# Editing a minibinder against an Aeromonas SH3b domain-containing protein

The starting design is a helical minibinder of 75 residues, modelled against an SH3b domain-containing protein from Aeromonas. All structures and binding outcomes here come from computation, not measurement.

Target: MRVLLALLSFFAVAVSADEKPQVPYYDWGRCPFEGCTYQQWTTKQEVVARAEPSLAANILFKVPRGQHVEGLTGVVIVEQPGIVKVLKPVTLGYNDKSEGPLLKLKAGEQLYTLASLGEGAMQFWYKGKTYTLDYDYERNQIKYVATPKSQWWVKIRDKQGREGWVAEAKNFAHMDRFE

Starting design: MVTIREYFGVPSEKRELRRLIYLADFLKKAGNTEDSEFIQSVVKKVQNDPDAEFSKEEMKKVYDLLREKELSQFQ

A model of the two together, with the target as the first chain:
């Protein structure tokens, strides 16, 4: 009776508490690779533009291969967070610890990851807060147990002024400032 | 000829160097030994000399591999 109520309260607290980030997580406006820019793009193959950034959304129009479009914005949708375990005491930071808050961690702690920023940094979620931190490629201090499962949707405008969301962002050329 | 800092427009090569170390490991594990060895050679040159210079063609290859790796995370 009271044990069951305590278990239900514990389950409710565990589900609604700061143990895991809420998913799906929407990182609006993200252009998630080095030099990525929302600008005029060219279709590399036919793309399907939809009413919302969802495969269930209505198809509004298609753009043939080789057409110019405006890349307006995008969203990274994290459907499942990544998991990181701390192996040794470590301090995580951004831009070689010169920007943003420092996050000091003890061995045995666990963190989650969300969207990647694409320039060697990503969002870490720890105890209810999101931190933008360098991705630690020296795996002696932390272990990346699981990668986040995510999608990148982009919103385009064709030359007729029609706007829609495209799931296959890889199907565009000229998406970066290095070309 | 350009340095890492010049090509990416950054004040320090430290972040890019860390990304290239990870990229080389990723490529090796994926069975792309030739591109992994190329990236490792770039890493070694920059570790030895932060002002090491590369052709724009070499840097384009570096960037293309980084981009492909970063995009591979999406469904």
């Amino acid at each position: 009776m009271r044990v069951l109520l305590a278990l239900l309260s514990f389950f409710a607290v565990a589900v609604s508490a700061d143990e895991k980030p809420q998913v799906p997580y929407y990182d609006w406006g993200r252009c998630p690779f080095e030099g990525c820019t929302y600008q005029q793009w060219t279709t590399k193959q036919e793309v399907v533009a939809r009413a919302e950034p969802s495969l269930a959304a209505n198809i509004l129009f298609k753009v043939p291969r080789g057409q110019h479009v405006e890349g307006l914005t995008g969203v990274v949708i994290v459907e499942q967070p990544g998991i990181v375990k701390v192996l040794k005491p470590v301090t995580l930071g951004y831009n070689d610890k010169s920007e943003g808050p420092l996050l000091k961690l003890k061995a045995g702690e666990q963190l989650y990851t969300l969207a990647s920023l694409g320039e060697g940094a990503m969002q870490f979620w720890y105890k209810g807060k999101t931190y933008t931190l360098d991705y630690d490629y020296e795996r002696n201090q932390i272990k990346y147990v699981a990668t986040p499962k995510s999608q990148w949707w982009v919103k385009i405008r064709d030359k007729q002024g029609r706007e829609g969301w495209v799931a296959e962002a890889k199907n565009f050329a000229h998406m970066d400032r290095f070309e | 000829m350009v340095t890492i800092r010049e090509y990416f427009g950054v004040p320090s090569e430290k972040r890019e160097l860390r990304r290239l170390i990870y990229l080389a490991d990723f490529l090796k594990k994926a069975g792309n030994t030739e591109d992994s060895e190329f990236i490792q050679s770039v890493v070694k040159k920059v570790q030895n000399d932060p002002d090491a210079e590369f052709s724009k063609e070499e840097m384009k290859k570096v960037y293309d591999l980084l981009r492909e790796k970063e995009l591979s995370q999406f469904q």

The binder sits mainly on helices 2 and 4. From helix 2, R15 and R18 form salt bridges with the target's D134, and R19 with its E34. Helix 4 runs past the target's F33, E34 and D176, and F74, in the tail beyond it, nestles among the target's P32, V76 and W152. Helix 1 reaches the target's F178.

Each round edits the best design so far, called the parent.

## Round 1: R18→N

R18→N, in helix 2, gives a poorer predicted binder. Arginine forms a salt bridge with the target's D134, whereas asparagine hydrogen-bonds to the backbone of nearby D136. A neutral amide is probably a weak substitute for a positive charge on this acidic patch.

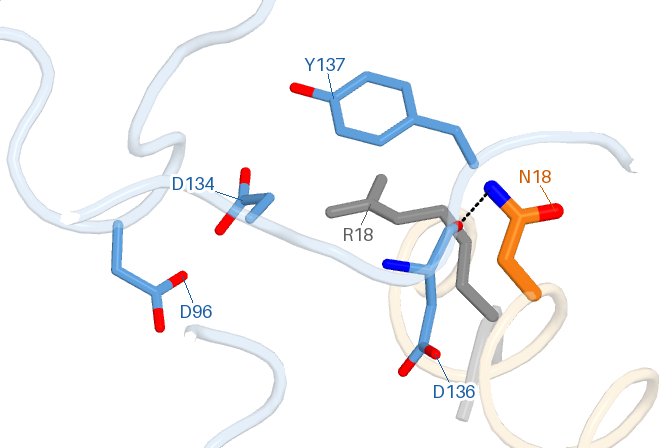
R18→N near the target's D96, D134 and D136, with the old side chain gray, the new one orange and target residues blue. These views use one predicted model apiece and draw its polar contacts as dashes; the discussion ignores those that don't recur across predictions.

## Round 2: R15→M, R19→G and Q73→R

Together, R15→M and R19→G in helix 2 and Q73→R in helix 4 make a far poorer predicted binder. The variant has no reliable pose, so its contacts cannot be read. It gives up the arginines that pair with the target's D134 and E34, and glycine tends to destabilize helices, but no single edit can be blamed.

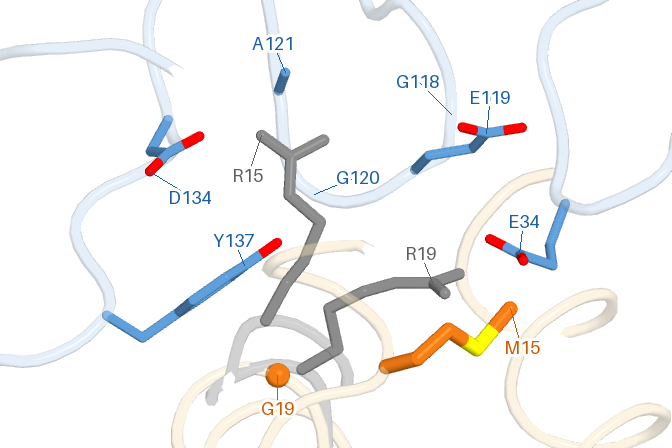
R15→M and R19→G, overlaid on the parent's pose, near the target's E34, E119 and D134.

## Round 3: E70→L

With E70→L in helix 4, the design is a poorer predicted binder. The glutamate lies against the target's F33 and hydrogen-bonds to the backbone of E34. Leucine cannot make that bond, which may explain the loss, though the variant's placement is too uncertain to tell.

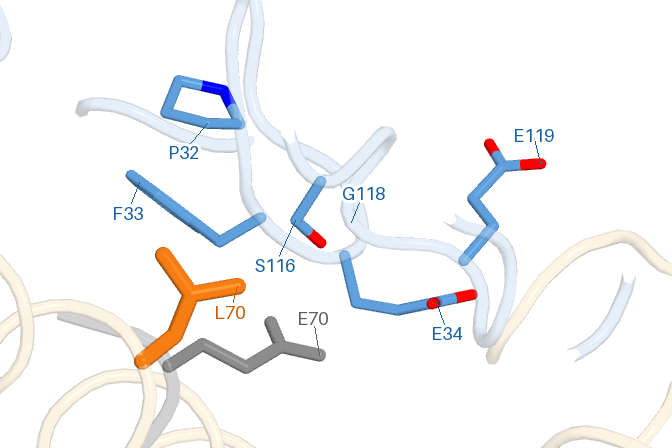
E70→L near the target's F33, E34 and G118.

## Round 4: E16→D, R19→Y and Y63→I

Combining E16→D and R19→Y in helix 2 with Y63→I in helix 4 yields a poorer predicted binder. D16 no longer holds a negative charge near the target's E34, but Y19 only rests against that residue, without a salt bridge. I63 loses tyrosine's hydrogen bond to the same residue's backbone and merely grazes the target's D176. Either loss could matter.

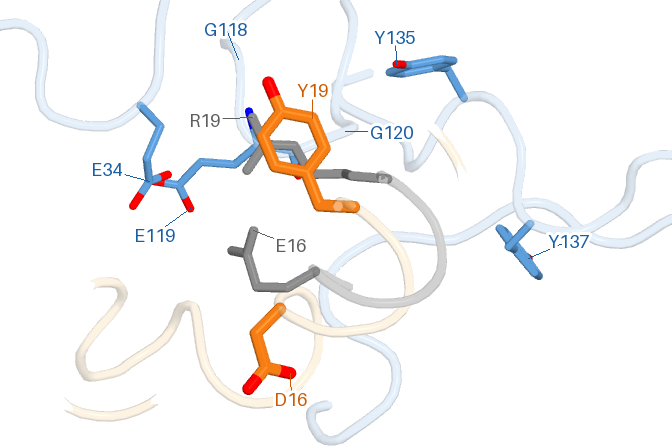
R19→Y and E16→D near the target's E34, E119 and G120.

## Round 5: Y7→N

Y7→N, in helix 1, leaves an essentially equal predicted binder. Tyrosine leans on the target's F178, while asparagine finds no lasting partner. The binder's S12 gains a hydrogen bond to the target's D96, so the old contact may be dispensable or offset. The parent stays.

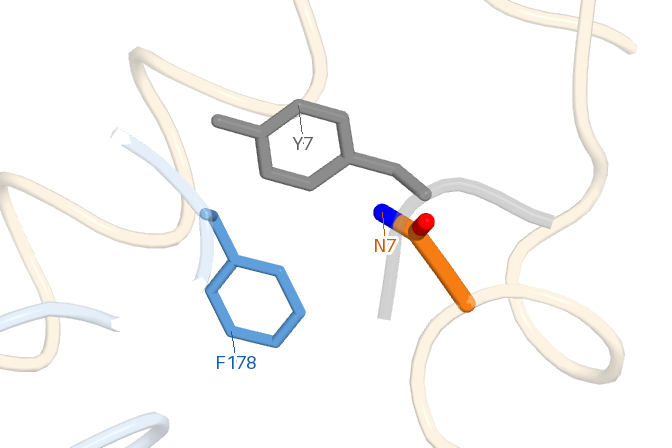
Y7→N beside the target's F178.

## Round 6: R15→K and Q73→F

R15→K in helix 2 and Q73→F in helix 4 produce a better predicted binder. Lysine keeps arginine's salt bridge to the target's D134 and hydrogen bond to the E119 backbone. Where glutamine only brushed the surface, phenylalanine lies against the target's S116 and Y135, and its backbone hydrogen-bonds to S150. The added packing is a plausible cause, although the edits are not separated here. Both carry forward.

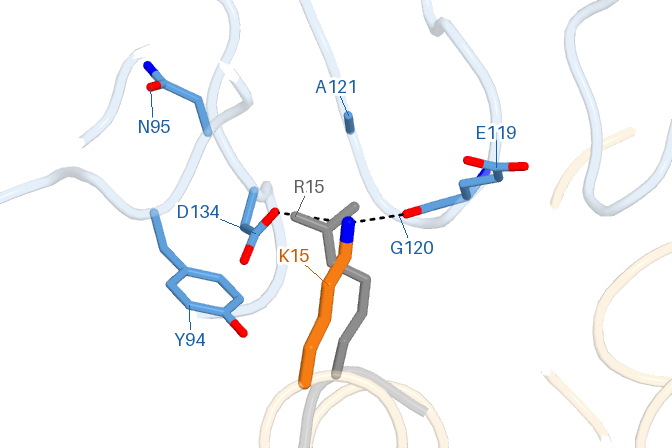
R15→K near the target's N95, E119 and D134.

## Round 7: F73→R

The helix 4 edit F73→R makes a far poorer predicted binder. Arginine abandons the ring's contacts with the target's S116 and Y135 and only skims P148 and S150. The binder's K69 also loses a salt bridge to the target's D136. This site appears to suit a flat, nonpolar side chain much better than a flexible, charged one.

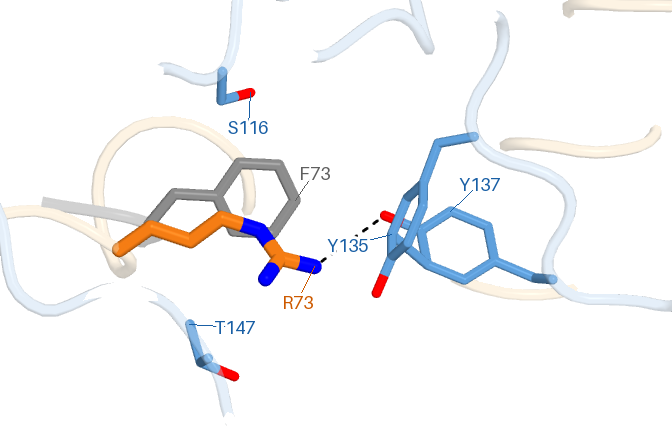
F73→R near the target's S116, Y135 and T147.

## Round 8: Y7→W and R19→K

A poorer predicted binder results from Y7→W in helix 1 and R19→K in helix 2. Tryptophan hardly reaches the target's F178. Lysine keeps the salt bridge to the target's E34 but loses arginine's contact with E119 and G120. Since position 7 tolerated asparagine, the lysine is the likelier culprit, though tryptophan's bulk could also interfere.

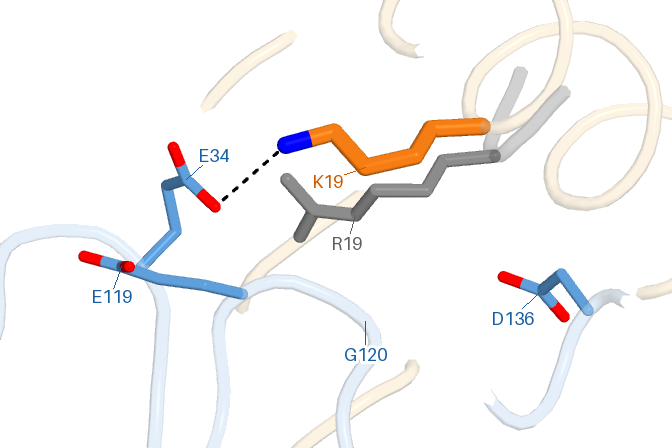
R19→K near the target's E34, E119 and G120.

## Round 9: Y63→R and R67→K

After Y63→R and R67→K, both in helix 4, the design is neither a better nor a poorer predicted binder. R63 trades tyrosine's hydrogen bonds for a salt bridge with the target's D176, while position 67 loses its own bridge to that residue and stays against F33. The charge pair changes hands, which may explain the tie. Neither edit is kept.

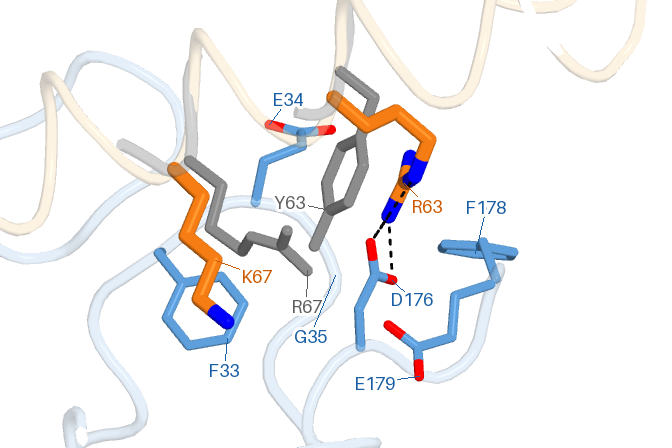
Y63→R and R67→K near the target's F33, D176 and F178.

## Round 10: Y22→L, F74→M and Q75→M

Y22→L in helix 2, with F74→M and Q75→M in the tail, gives a far poorer predicted binder. No dependable pose emerges. In the parent, Y22 meets the target's D136 and Y137, F74 sits against P32, V76 and W152, and Q75 pairs backbone to backbone with S150. Losing the well-surrounded F74 ring is a reasonable suspect, but it is never tested alone.

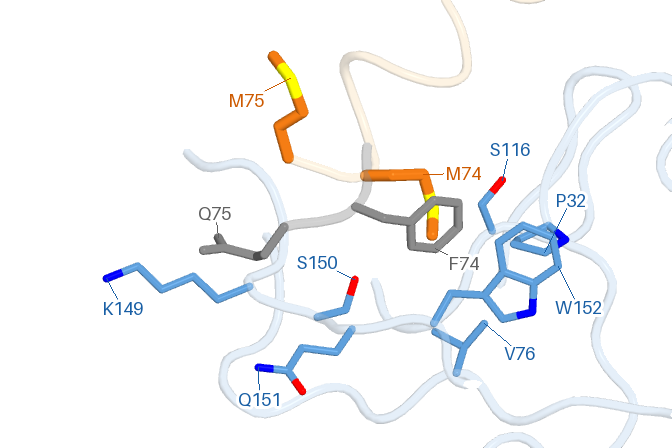
F74→M and Q75→M near the target's P32, V76, S150 and W152.

## Round 11: Y63→H

Y63→H, in helix 4, makes a better predicted binder. Like tyrosine, histidine hydrogen-bonds to the target's D176 and E34 backbone and touches F178, so its own contacts do not explain the gain. The smaller ring may let the helix settle differently, as the binder's E70 gains a hydrogen bond to the target's Y135. H63 joins the parent.

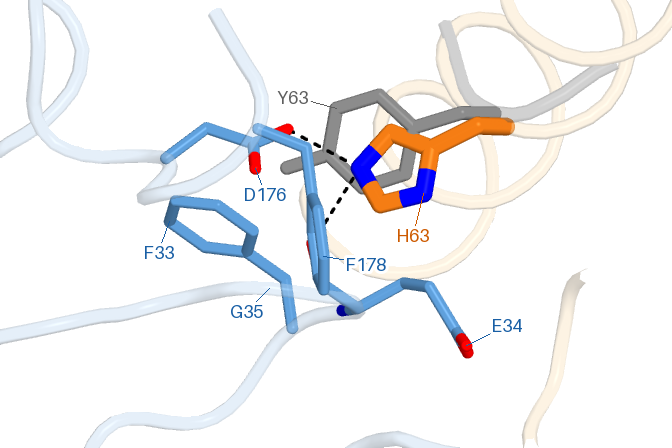
Y63→H near the target's E34, D176 and F178.

## Round 12: R19→H and F73→L

Pairing R19→H in helix 2 with F73→L in helix 4 leaves a far poorer predicted binder. Histidine, usually uncharged, stays against the target's E119 and G120 but forms no salt bridge with E34. Leucine still touches the target's S116 and Y135, but the backbone bond to S150 disappears. The binder's K15 also loses hydrogen bonds, so the damage seems to spread, whichever edit starts it.

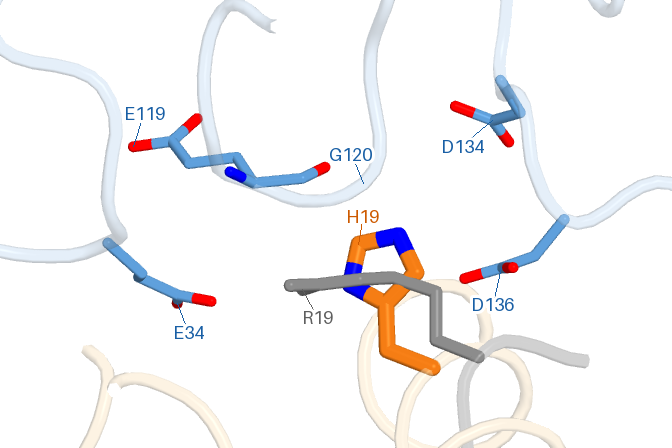
R19→H near the target's E34, E119 and G120.

## Round 13: R18→F

The design becomes a poorer predicted binder with R18→F in helix 2. In this parent, arginine forms salt bridges with the target's D96 and D134. Phenylalanine simply rests on the target's D136 and E138, and a nonpolar ring probably offers these acidic residues little.

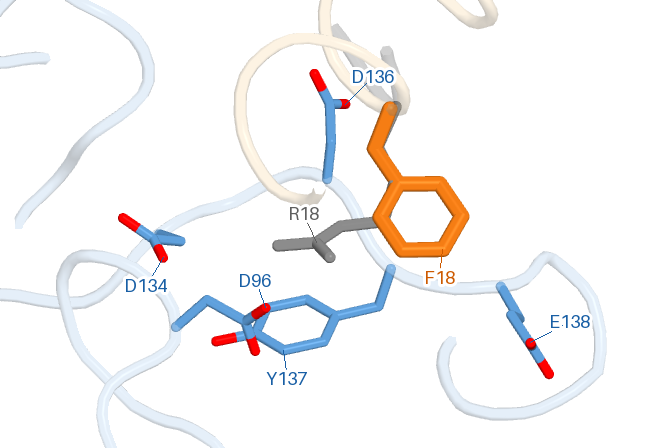
R18→F near the target's D96, D134, D136 and E138.

## Round 14: K15→R and R18→N

K15→R and R18→N, both in helix 2, give a comparable predicted binder. N18 gives up the salt bridges, while R15 keeps lysine's bridge to the target's D134 and adds a hydrogen bond to the G120 backbone. Because R18→N alone hurt earlier, R15 may be compensating, or this parent may depend less on R18. The parent is retained.

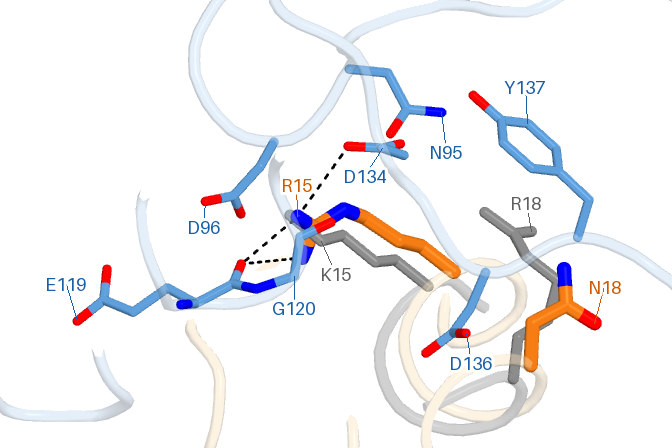
K15→R and R18→N near the target's D96, G120, D134 and D136.

## Round 15: K15→R, Y22→M and L66→K

With K15→R and Y22→M in helix 2 and L66→K in helix 4, the design is a better predicted binder. R15 again reaches the target's G120 backbone, now with R18 intact. M22 exchanges tyrosine's contacts with the target's Y137 and R139 for one with Y144. Leucine hardly met the target's E34, whereas K66 forms a salt bridge with it. The credit cannot be divided, and all three edits are kept.

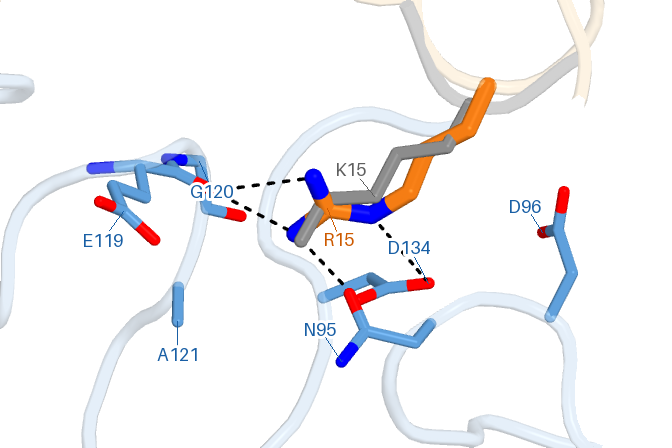
K15→R near the target's N95, E119, G120 and D134.

## The final design

The design from round 15 is the best overall, a far better predicted binder than the start, with a confidently modelled interface. Position 15 is arginine again, so the net edits are Y22→M, Y63→H, L66→K and Q73→F.

Final design: MVTIREYFGVPSEKRELRRLIMLADFLKKAGNTEDSEFIQSVVKKVQNDPDAEFSKEEMKKVHDLKREKELSFFQ

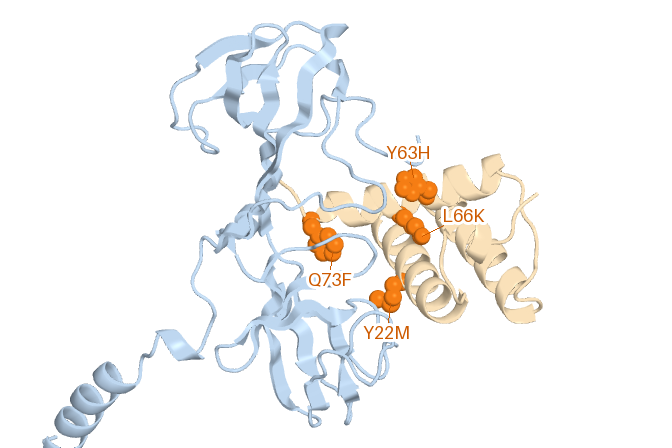
The final complex, with the target pale blue, the binder pale orange and side chains that differ from the start as orange spheres.

## What this target wants

The predictions favor positive charge facing the target's acidic loops: arginine or lysine at binder position 15 and arginine at 18 for the D134 patch, and R19 and K66 for the target's E34. Every variant replacing R19 fares worse, though each carries other edits too. Near the target's D176, the predictions favor histidine over tyrosine at binder position 63, with a positive residue alongside.

They also favor phenylalanine at binder position 73, against the target's S116 and Y135, and probably at 74, by its P32 and W152. Binder position 70 seems to need a hydrogen-bonding side chain such as glutamate, while position 7 can do without its ring. The changes to avoid are arginine at 73, leucine at 70 and uncompensated loss of positive charge from helix 2.